# Editing a nanobody against an Mss51-like domain protein

The starting design is a 121-residue nanobody (VHH) for which the prediction finds no dependable position on the target. That target is a mitochondrial splicing suppressor 51-like C-terminal domain-containing protein from Saprolegniaceae, possibly a single domain of it.

Target sequence: MWQQPPTTWDDFSRWAAPVLKETAPIEELSYAHSRSMTILKALERAKLLSTPGVQHKKHKTTVAPTKKKLVLHIVGADQREGTSVPATLKVFEVLLAAFGSAGQPDHGYEELVLVLIGPNVEQRLHGTASTSAIPGSDKSVCVVYASELWSEHLAGPMYLSPSAIFCFNAGVWGYDEWLPTFALMMTEEPKTPIVITSYNALEAIDDADCLDDLEMAFVWRWRHEVNAFWCLTQRATQHTLPDRVLNENQSWQCIAATPH

Starting nanobody: QVQLVESGGGLVQAGGSLRLSCAASGYTIDNSPFGWFRQAPGKEREGVAAMSSSGKRTLYADSVKGRFTISRDKGKNTVYLQMDSLKPEDTATYYCAASTDGRSLGFFDQWGQGTQVTVSS

Here is the predicted structure of the unmutated complex.
């Protein structure tokens, strides 16, 4: 599962069959699993599906090996990423199952860390970390909740350097206070890919134009494009601008301070 | 408590101008995107113009580009819609709205009561 992600929603049901027992309309599956699949495909594209060059040292040390963690920041998280540990594990269930699956070769990570960061994160969970065994695997998942700005989390005691940052449906154009946050992320974590999704192609273009106003050097790891794992169900809203339908994660793009 | 109050609507001849105002209270206009929407009788509500939280970015519906201008005055905590070269098809109830949930521009959760604009031929 982890080493061979599907390419489209058409392939998803067969790929997810070991985890998902039910059959459902593809629109419903896309609503439930777009976040997991967006993460998995971004990690594949960023070459983060495996640890860098795992070598077995021939000599033994007196120090226990450090657990190899894949740390993901989900910035701007809210109720859609879950308001409890069980709800969050449910949102990301296919990602967790893929991470824990017996892959050949083994990806070399021992723990997946999901750090949910943002002022709309469930406040009663702020500052908590919960570790669970992934069913049928020797791997674990840790969920961290931070009801705070990314800048506040960076300055706090629970900060873990991310392997990748995800900003789902960030609305950068409309919430241009994102720009100081992206500048800080790229200053403090220059190699870390920052994946930004949008509700539609026009919003992704507007977000990209806004990002071009950043007063620092950075690179596009990829330009805005359709995300193959977009949510096929339109988000219910009273009103949109003309030609701006709302499908979660419809478009995506990736920035970082460096090419690598 | 967030409140948005529109004013400045009325009757105007085709080719004329109006300036709509949206006074905000219980909320600072710097903190979210703002939009203007309209609804003509028997039609769905449609987006007309939007502005980013900083005011540096604006969007317009194609039907109003070059004729309408969204702006704001932070000192008065007020957002404006300048409507020039008005046409009979601009006749509608106009609403201001704010997106206060920290999400994209297309999701507005705070609404005014609306102001009527009527453009006579």
């Amino acid at each position: 599962m982890w080493q061979q992600p599907p390419t489209t929603w058409d392939d998803f049901s067969r790929w997810a069959a070991p985890v998902l027992k039910e059959t459902a309309p593809i629109e419903e599956l896309s609503y439930a699993h777009s976040r997991s699949m967006t993460i998995l495909k971004a990690l594949e594209r960023a070459k983060l599906l495996s640890t860098p060059g795992v070598q077995h040292k021939k000599h033994k040390t007196t120090v226990a090996p450090t657990k190899k963690k894949l740390v993901l920041h989900i910035v701007g998280a809210d109720q859609r990423e879950g308001t409890s540990v069980p709800a969050t594990l449910k949102v990301f269930e296919v990602l967790l199952a893929a991470f824990g699956s017996a892959g050949q070769p083994d990806h070399g990570y021992e723990e997946l860390v999901l750090v949910l960061i943002g002022p709309n994160v469930e406040q009663r969970l702020h500052g908590t970390a919960s570790t669970s065994a992934i069913p049928g695997s020797d791997k674990s998942v840790c969920v961290v909740y931070a009801s705070e700005l990314w800048s506040e989390h960076l300055a706090g005691p629970m900060y873990l350097s991310p392997s990748a940052i995800f900003c789902f449906n960030a609305g950068v154009w409309g919430y241009d206070e994102w720009l100081p946050t992206f500048a800080l992320m790229m200053t403090e974590e220059p190699k870390t890919p920052i994946v930004i999704t949008s509700y539609n192609a026009l919003e992704a273009i507007d977000d990209a134009d806004c990002l071009d106003d950043l007063e620092m050097a950075f690179v596009w790891r990829w330009r805005h494009e359709v995300n193959a794992f977009w949510c096929l169900t339109q988000r219910a809203t009273q009103h949109t601008l003309p030609d701006r339908v709302l499908n979660e994660n419809q478009s995506w793009q990736c920035i970082a301070a460096t090419p690598h | 408590q967030v409140q948005l109050v529109e004013s400045g609507g009325g009757l105007v001849q085709a080719g004329g101008s109006l300036r709509l105002s949206c006074a905000a209270s219980g909320y600072t206009i710097d903190n979210s995107p703002f939009g203007w929407f309209r609804q003509a009788p028997g039609k769905e509500r449609e987006g007309v113009a939007a502005m980013s939280s900083s005011g540096k970015r604006t969007l317009y519906a194609d039907s109003v580009k070059g004729r309408f201008t969204i702006s704001r005055d932070k000192g008065k905590n007020t957002v404006y819609l300048q409507m020039d070269s008005l046409k009979p098809e601009d006749t509608a109830t106009y609403y201001c709205a704010a997106s206060t949930d920290g999400r994209s521009l297309g999701f507005f959760d705070q609404w005014g009561q609306g102001t009527q604009v009527t453009v006579s031929s």

Every structure here is computed, as is every gain, loss or tie; nothing is measured. Numbering runs sequentially along each chain, without an antibody scheme. Each step edits the nanobody and is compared with the reference, the best design so far.

## Step 1: G102L

G102L, in CDR3, ties with the starting design in silico. The leucine rests against target P119 and Y175, whereas the glycine version has no reliable placement. This nonpolar contact brings no clear benefit, so the reference stays.

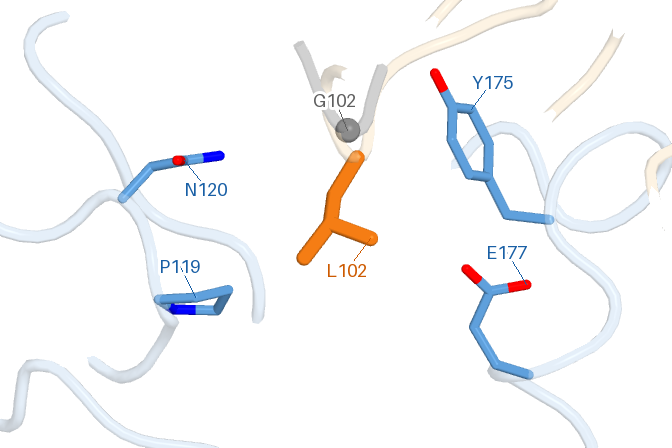
G102L near target P119, N120, Y175 and E177, with the old side chain gray, the new one orange and target residues blue. Dashes in these pictures mark polar contacts in a single prediction; the text follows the consensus of the predictions, so the two can differ.

## Step 2: S53Y

S53Y, in CDR2, is predicted to bind worse and is dropped. A small hydroxyl side chain becomes a bulky aromatic one, but neither version docks convincingly, so contacts cannot explain the loss.

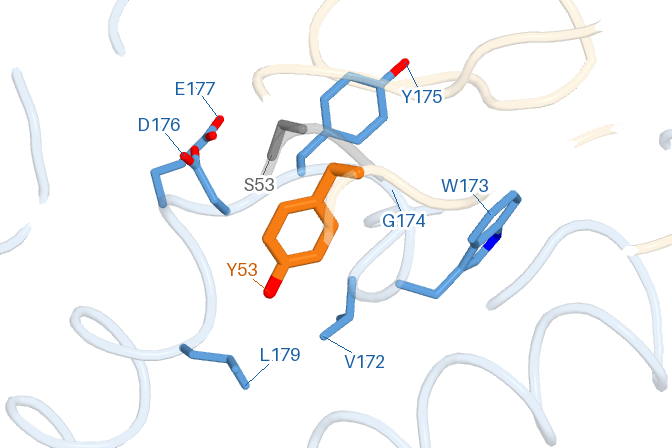
S53Y with target V172 through E177 and L179.

## Step 3: P33K

P33K underperforms in silico. It replaces a rigid CDR1 proline with a long, positively charged side chain. The binding mode remains unresolved, and the proline stays.

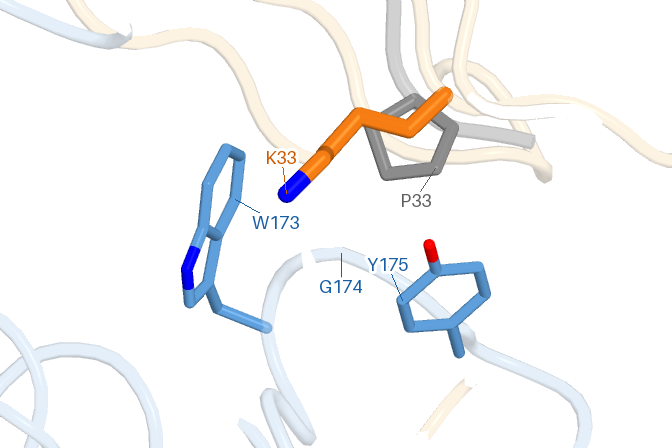
P33K beside target W173, G174 and Y175.

## Step 4: P33S

P33S is inferior by the score, again with no trustworthy placement. Serine and lysine differ in size and charge, so their shared loss may reflect giving up proline's nonpolar ring.

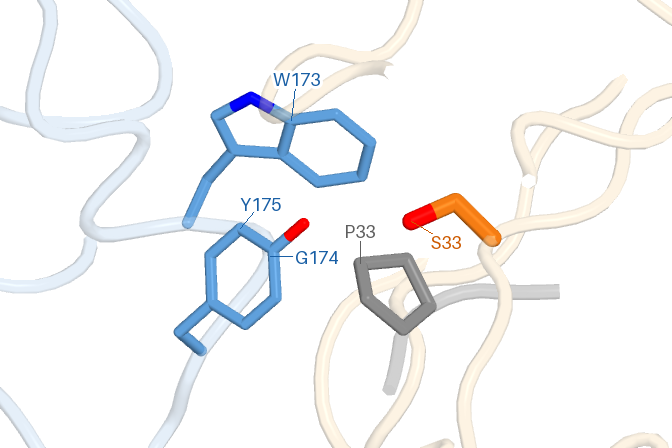
P33S beside target W173, G174 and Y175.

## Step 5: G106K

G106K, in CDR3, gives a predicted loss and is discarded. Lysine adds bulk and charge while restricting the backbone, but with neither version reliably docked, the cause is unknown.

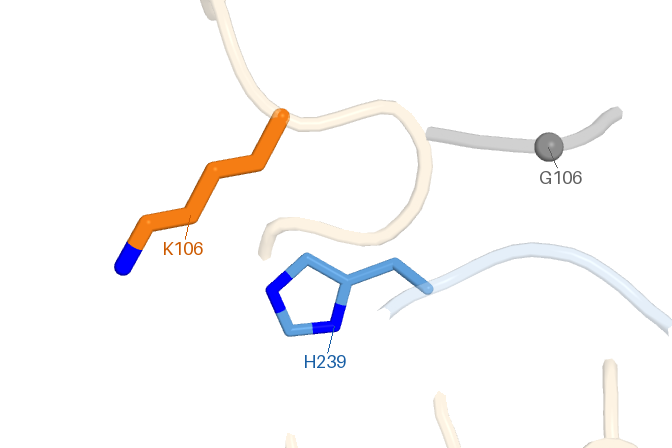
G106K near target H239, with the old binder overlaid on the new pose.

## Step 6: P33F

P33F performs about as well as the reference in silico. The phenylalanine lies against target W173, G174 and Y175, suggesting that another nonpolar ring is tolerated here. The starting design remains the reference.

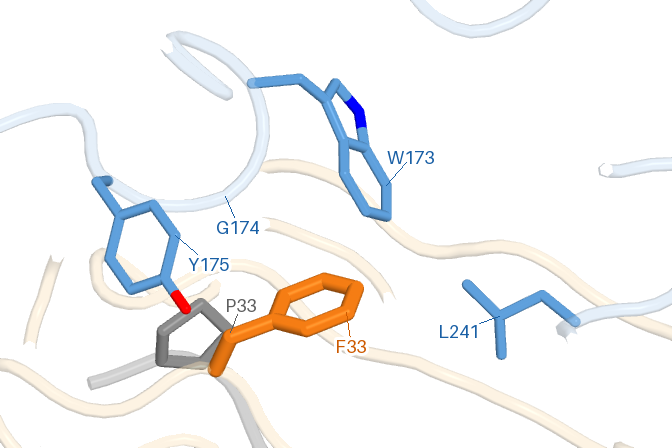
P33F with target W173, G174, Y175 and L241.

## Step 7: S53N

S53N brings a large predicted gain and becomes the reference. The previously unplaced nanobody now has a defined pose. Its N53 forms a backbone-to-backbone hydrogen bond with target G174, sits against Y175, and hydrogen bonds to E177 and the backbone of D176.

Asparagine's compact amide can both donate and accept hydrogen bonds. It probably fits this polar stretch in a way that the shorter serine and the much larger tyrosine cannot.

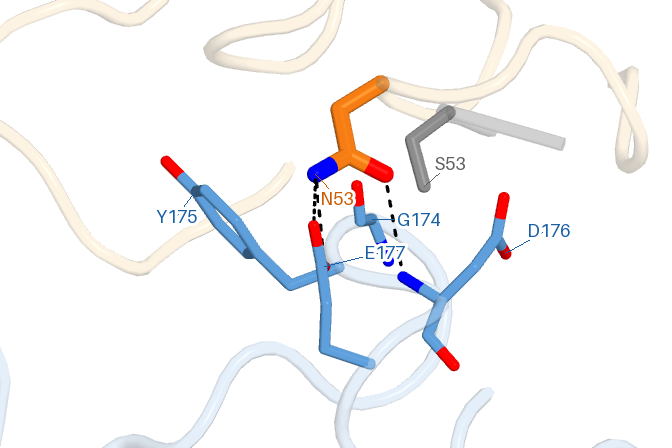
S53N alongside target G174, Y175, D176 and E177.

## Step 8: R57S

R57S, in CDR2, is predicted to bind far worse and is not kept. The arginine lies against target W173 and C210 and forms salt bridges with D176 and D213. With serine, the pose becomes uncertain again. Both the reach and the positive charge of arginine likely help anchor the loop on this acidic surface.

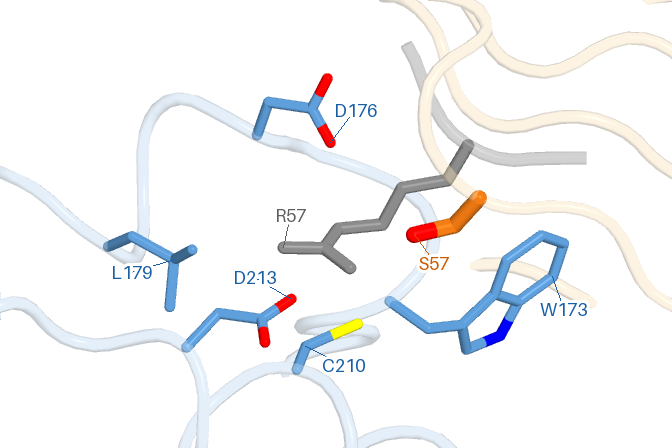
R57S with target W173, D176, L179, C210 and D213.

## Step 9: S52N

S52N, also in CDR2, outperforms the reference in silico by a wide margin and is carried forward with S53N. Serine contacts target G174 and hydrogen bonds to D176. Asparagine keeps both interactions, adding contact with W173 and a hydrogen bond to its backbone, so the longer amide appears to tie more of this segment together.

Elsewhere, nanobody G47 gains a backbone-to-backbone hydrogen bond with target T240. Target D176 loses its salt bridge with nanobody R57 and its hydrogen bond to the S54 backbone, so neither seems essential.

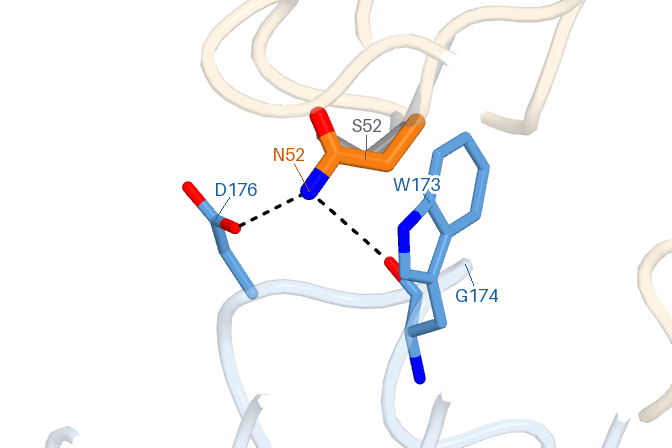
S52N beside target W173, G174 and D176.

## Step 10: G106Q

G106Q is inferior by the score, and the glycine stays. Glutamine preserves the backbone hydrogen bond to target H239 and adds contact with R244. However, nanobody framework residues R45 and G47 both lose their backbone bonds to target T240. Accommodating a side chain here may shift the nanobody enough to disturb those bonds.

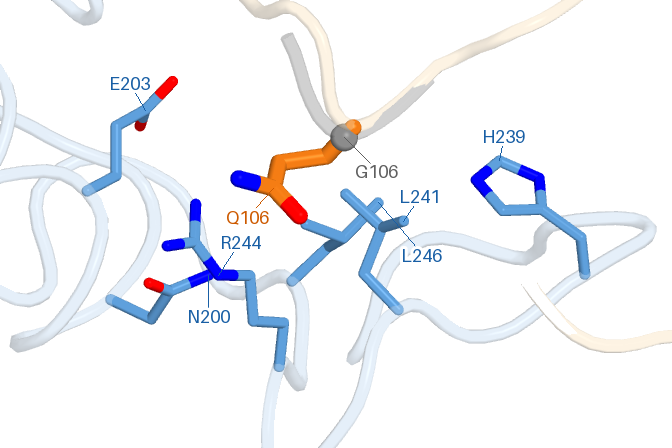
G106Q with target N200, E203, H239, L241, R244 and L246.

## Step 11: S99T

S99T, in CDR3, leaves predicted binding essentially unchanged and is not adopted. Both side chains only graze target Y175. Nanobody S32 gains contact with that tyrosine, while nanobody D101 comes close to the similarly charged target D78. These small effects may offset each other.

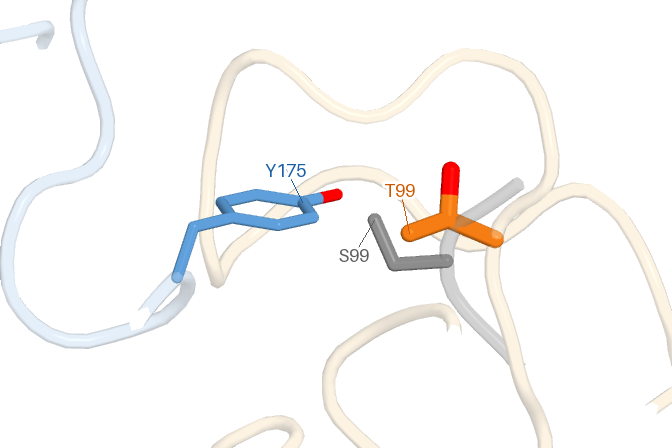
S99T next to target Y175.

## Step 12: S54G

S54G, in CDR2, is superior by the score and joins S52N/S53N in the reference. Serine touches and hydrogen bonds to target D176, whereas glycine only brushes it, so the contacts do not explain the gain. One possibility is that glycine's backbone freedom helps the loop position its two asparagines.

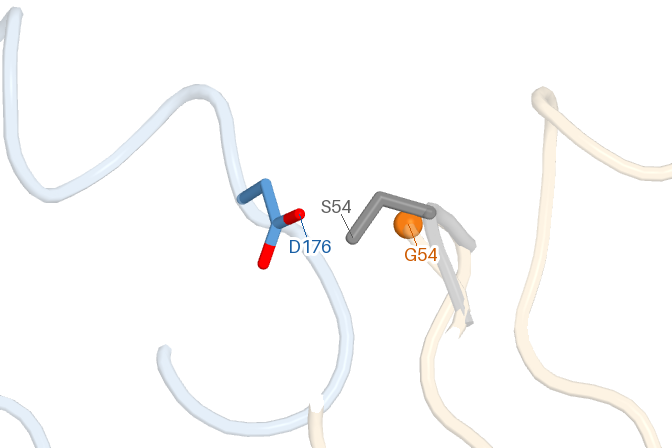
S54G next to target D176.

## Step 13: P33A

P33A produces a large predicted loss and is rejected. Proline nestles against target G174 and Y175, while alanine makes only marginal contact with G174. Farther away, nanobody F37 loses contact with target L241, and nanobody F108 loses its backbone hydrogen bond to target H239.

Together with the earlier lysine, serine and phenylalanine results, this suggests that the position needs a nonpolar ring to fill the space.

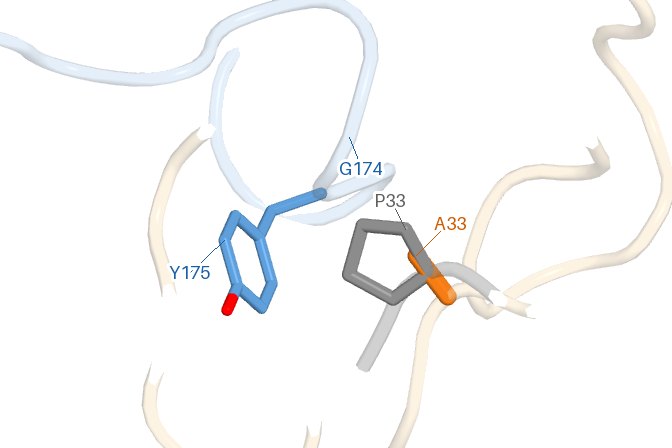
P33A beside target G174 and Y175.

## Step 14: G106Q

G106Q, now tried with S54G present, underperforms in silico again. Glutamine reaches target R244 and L246, but the backbone hydrogen bond that glycine makes to H239 disappears. Both glutamine models trade backbone bonding for side-chain contact. Since lysine also loses, glycine's small size or flexibility probably matters, and it is retained.

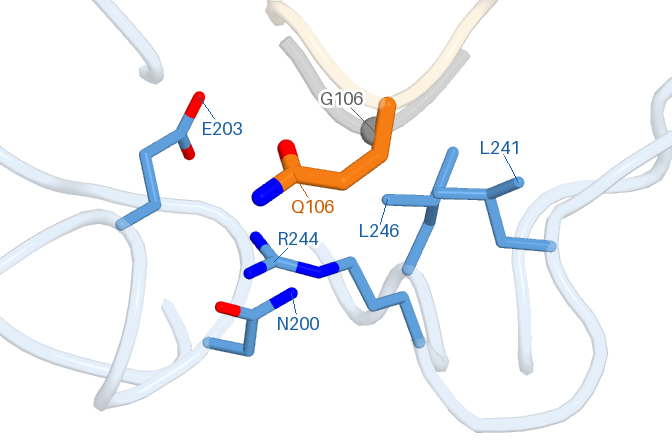
G106Q with target N200, E203, L241, R244 and L246.

## Step 15: L59T

L59T, in CDR2, is predicted to bind worse, leaving the reference unchanged. Both residues touch target W173, but the shorter, more polar threonine presumably covers its ring less well. Nanobody F108 also loses both its packing against target H239 and its backbone hydrogen bond to it.

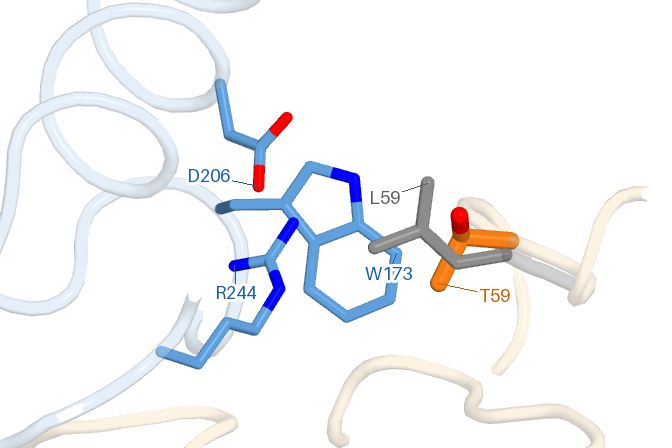
L59T with target W173, D206 and R244.

## Step 16: D101P

D101P, in CDR3, is a predicted loss and is set aside. Aspartate forms salt bridges with target R80 and R235, whereas proline is uncharged and merely skims N120 and Y175.

The wider interface also shifts. Nanobody E44 and R45 lose their hydrogen bonds to target T240, and F37 moves from target L241 to T240. New contacts from nanobody R45 to target H239 and from L59 to target D206 apparently do not make up for the lost charge pairing and hydrogen bonds.

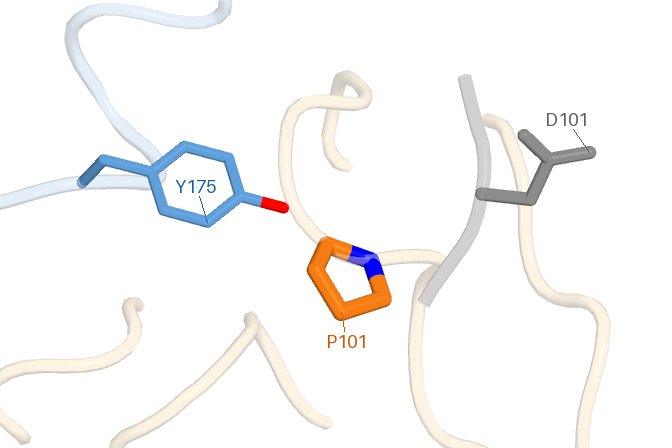
D101P near target Y175, with the old binder overlaid on the new pose.

## The final design

The best design carries S52N/S53N/S54G, all in CDR2. It is far superior to the start by the score, and its interface is predicted with confidence.

Final nanobody: QVQLVESGGGLVQAGGSLRLSCAASGYTIDNSPFGWFRQAPGKEREGVAAMNNGGKRTLYADSVKGRFTISRDKGKNTVYLQMDSLKPEDTATYYCAASTDGRSLGFFDQWGQGTQVTVSS

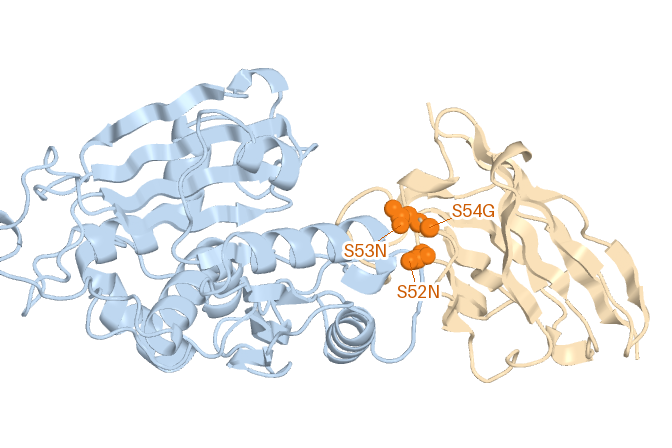
The final complex, with the target pale blue, the nanobody pale orange and the side chains that differ from the start as orange spheres.

## What this target wants

The predictions favor a binder that grips the target's W173 to E177 segment. Compact amides at nanobody positions 52 and 53 bond to its backbone and acidic side chains, with glycine preferred to serine at 54. Nanobody P33 supplies a ring against target G174 and Y175, L59 covers target W173, and the long, positive R57 spans W173 and D213.

In CDR3, the models favor a negative charge at 101, facing target R80 and R235, and glycine at 106. They also pair nanobody R103 with target D78, S104 with E203, L105 with W173, and F107 with R235 and L246, though no edit tests these. Target H239 to L241 provides a further anchor, through backbone bonds from nanobody R45, G47, G106 and F108 and aromatic packing from F37, F108 and W111.

The predictions argue against tyrosine at 53, small or charged replacements at 33, long side chains at 106, shortening 57 or 59, and proline at 101. They give no advantage to added contact alone, particularly when it costs a backbone hydrogen bond at target H239 or T240.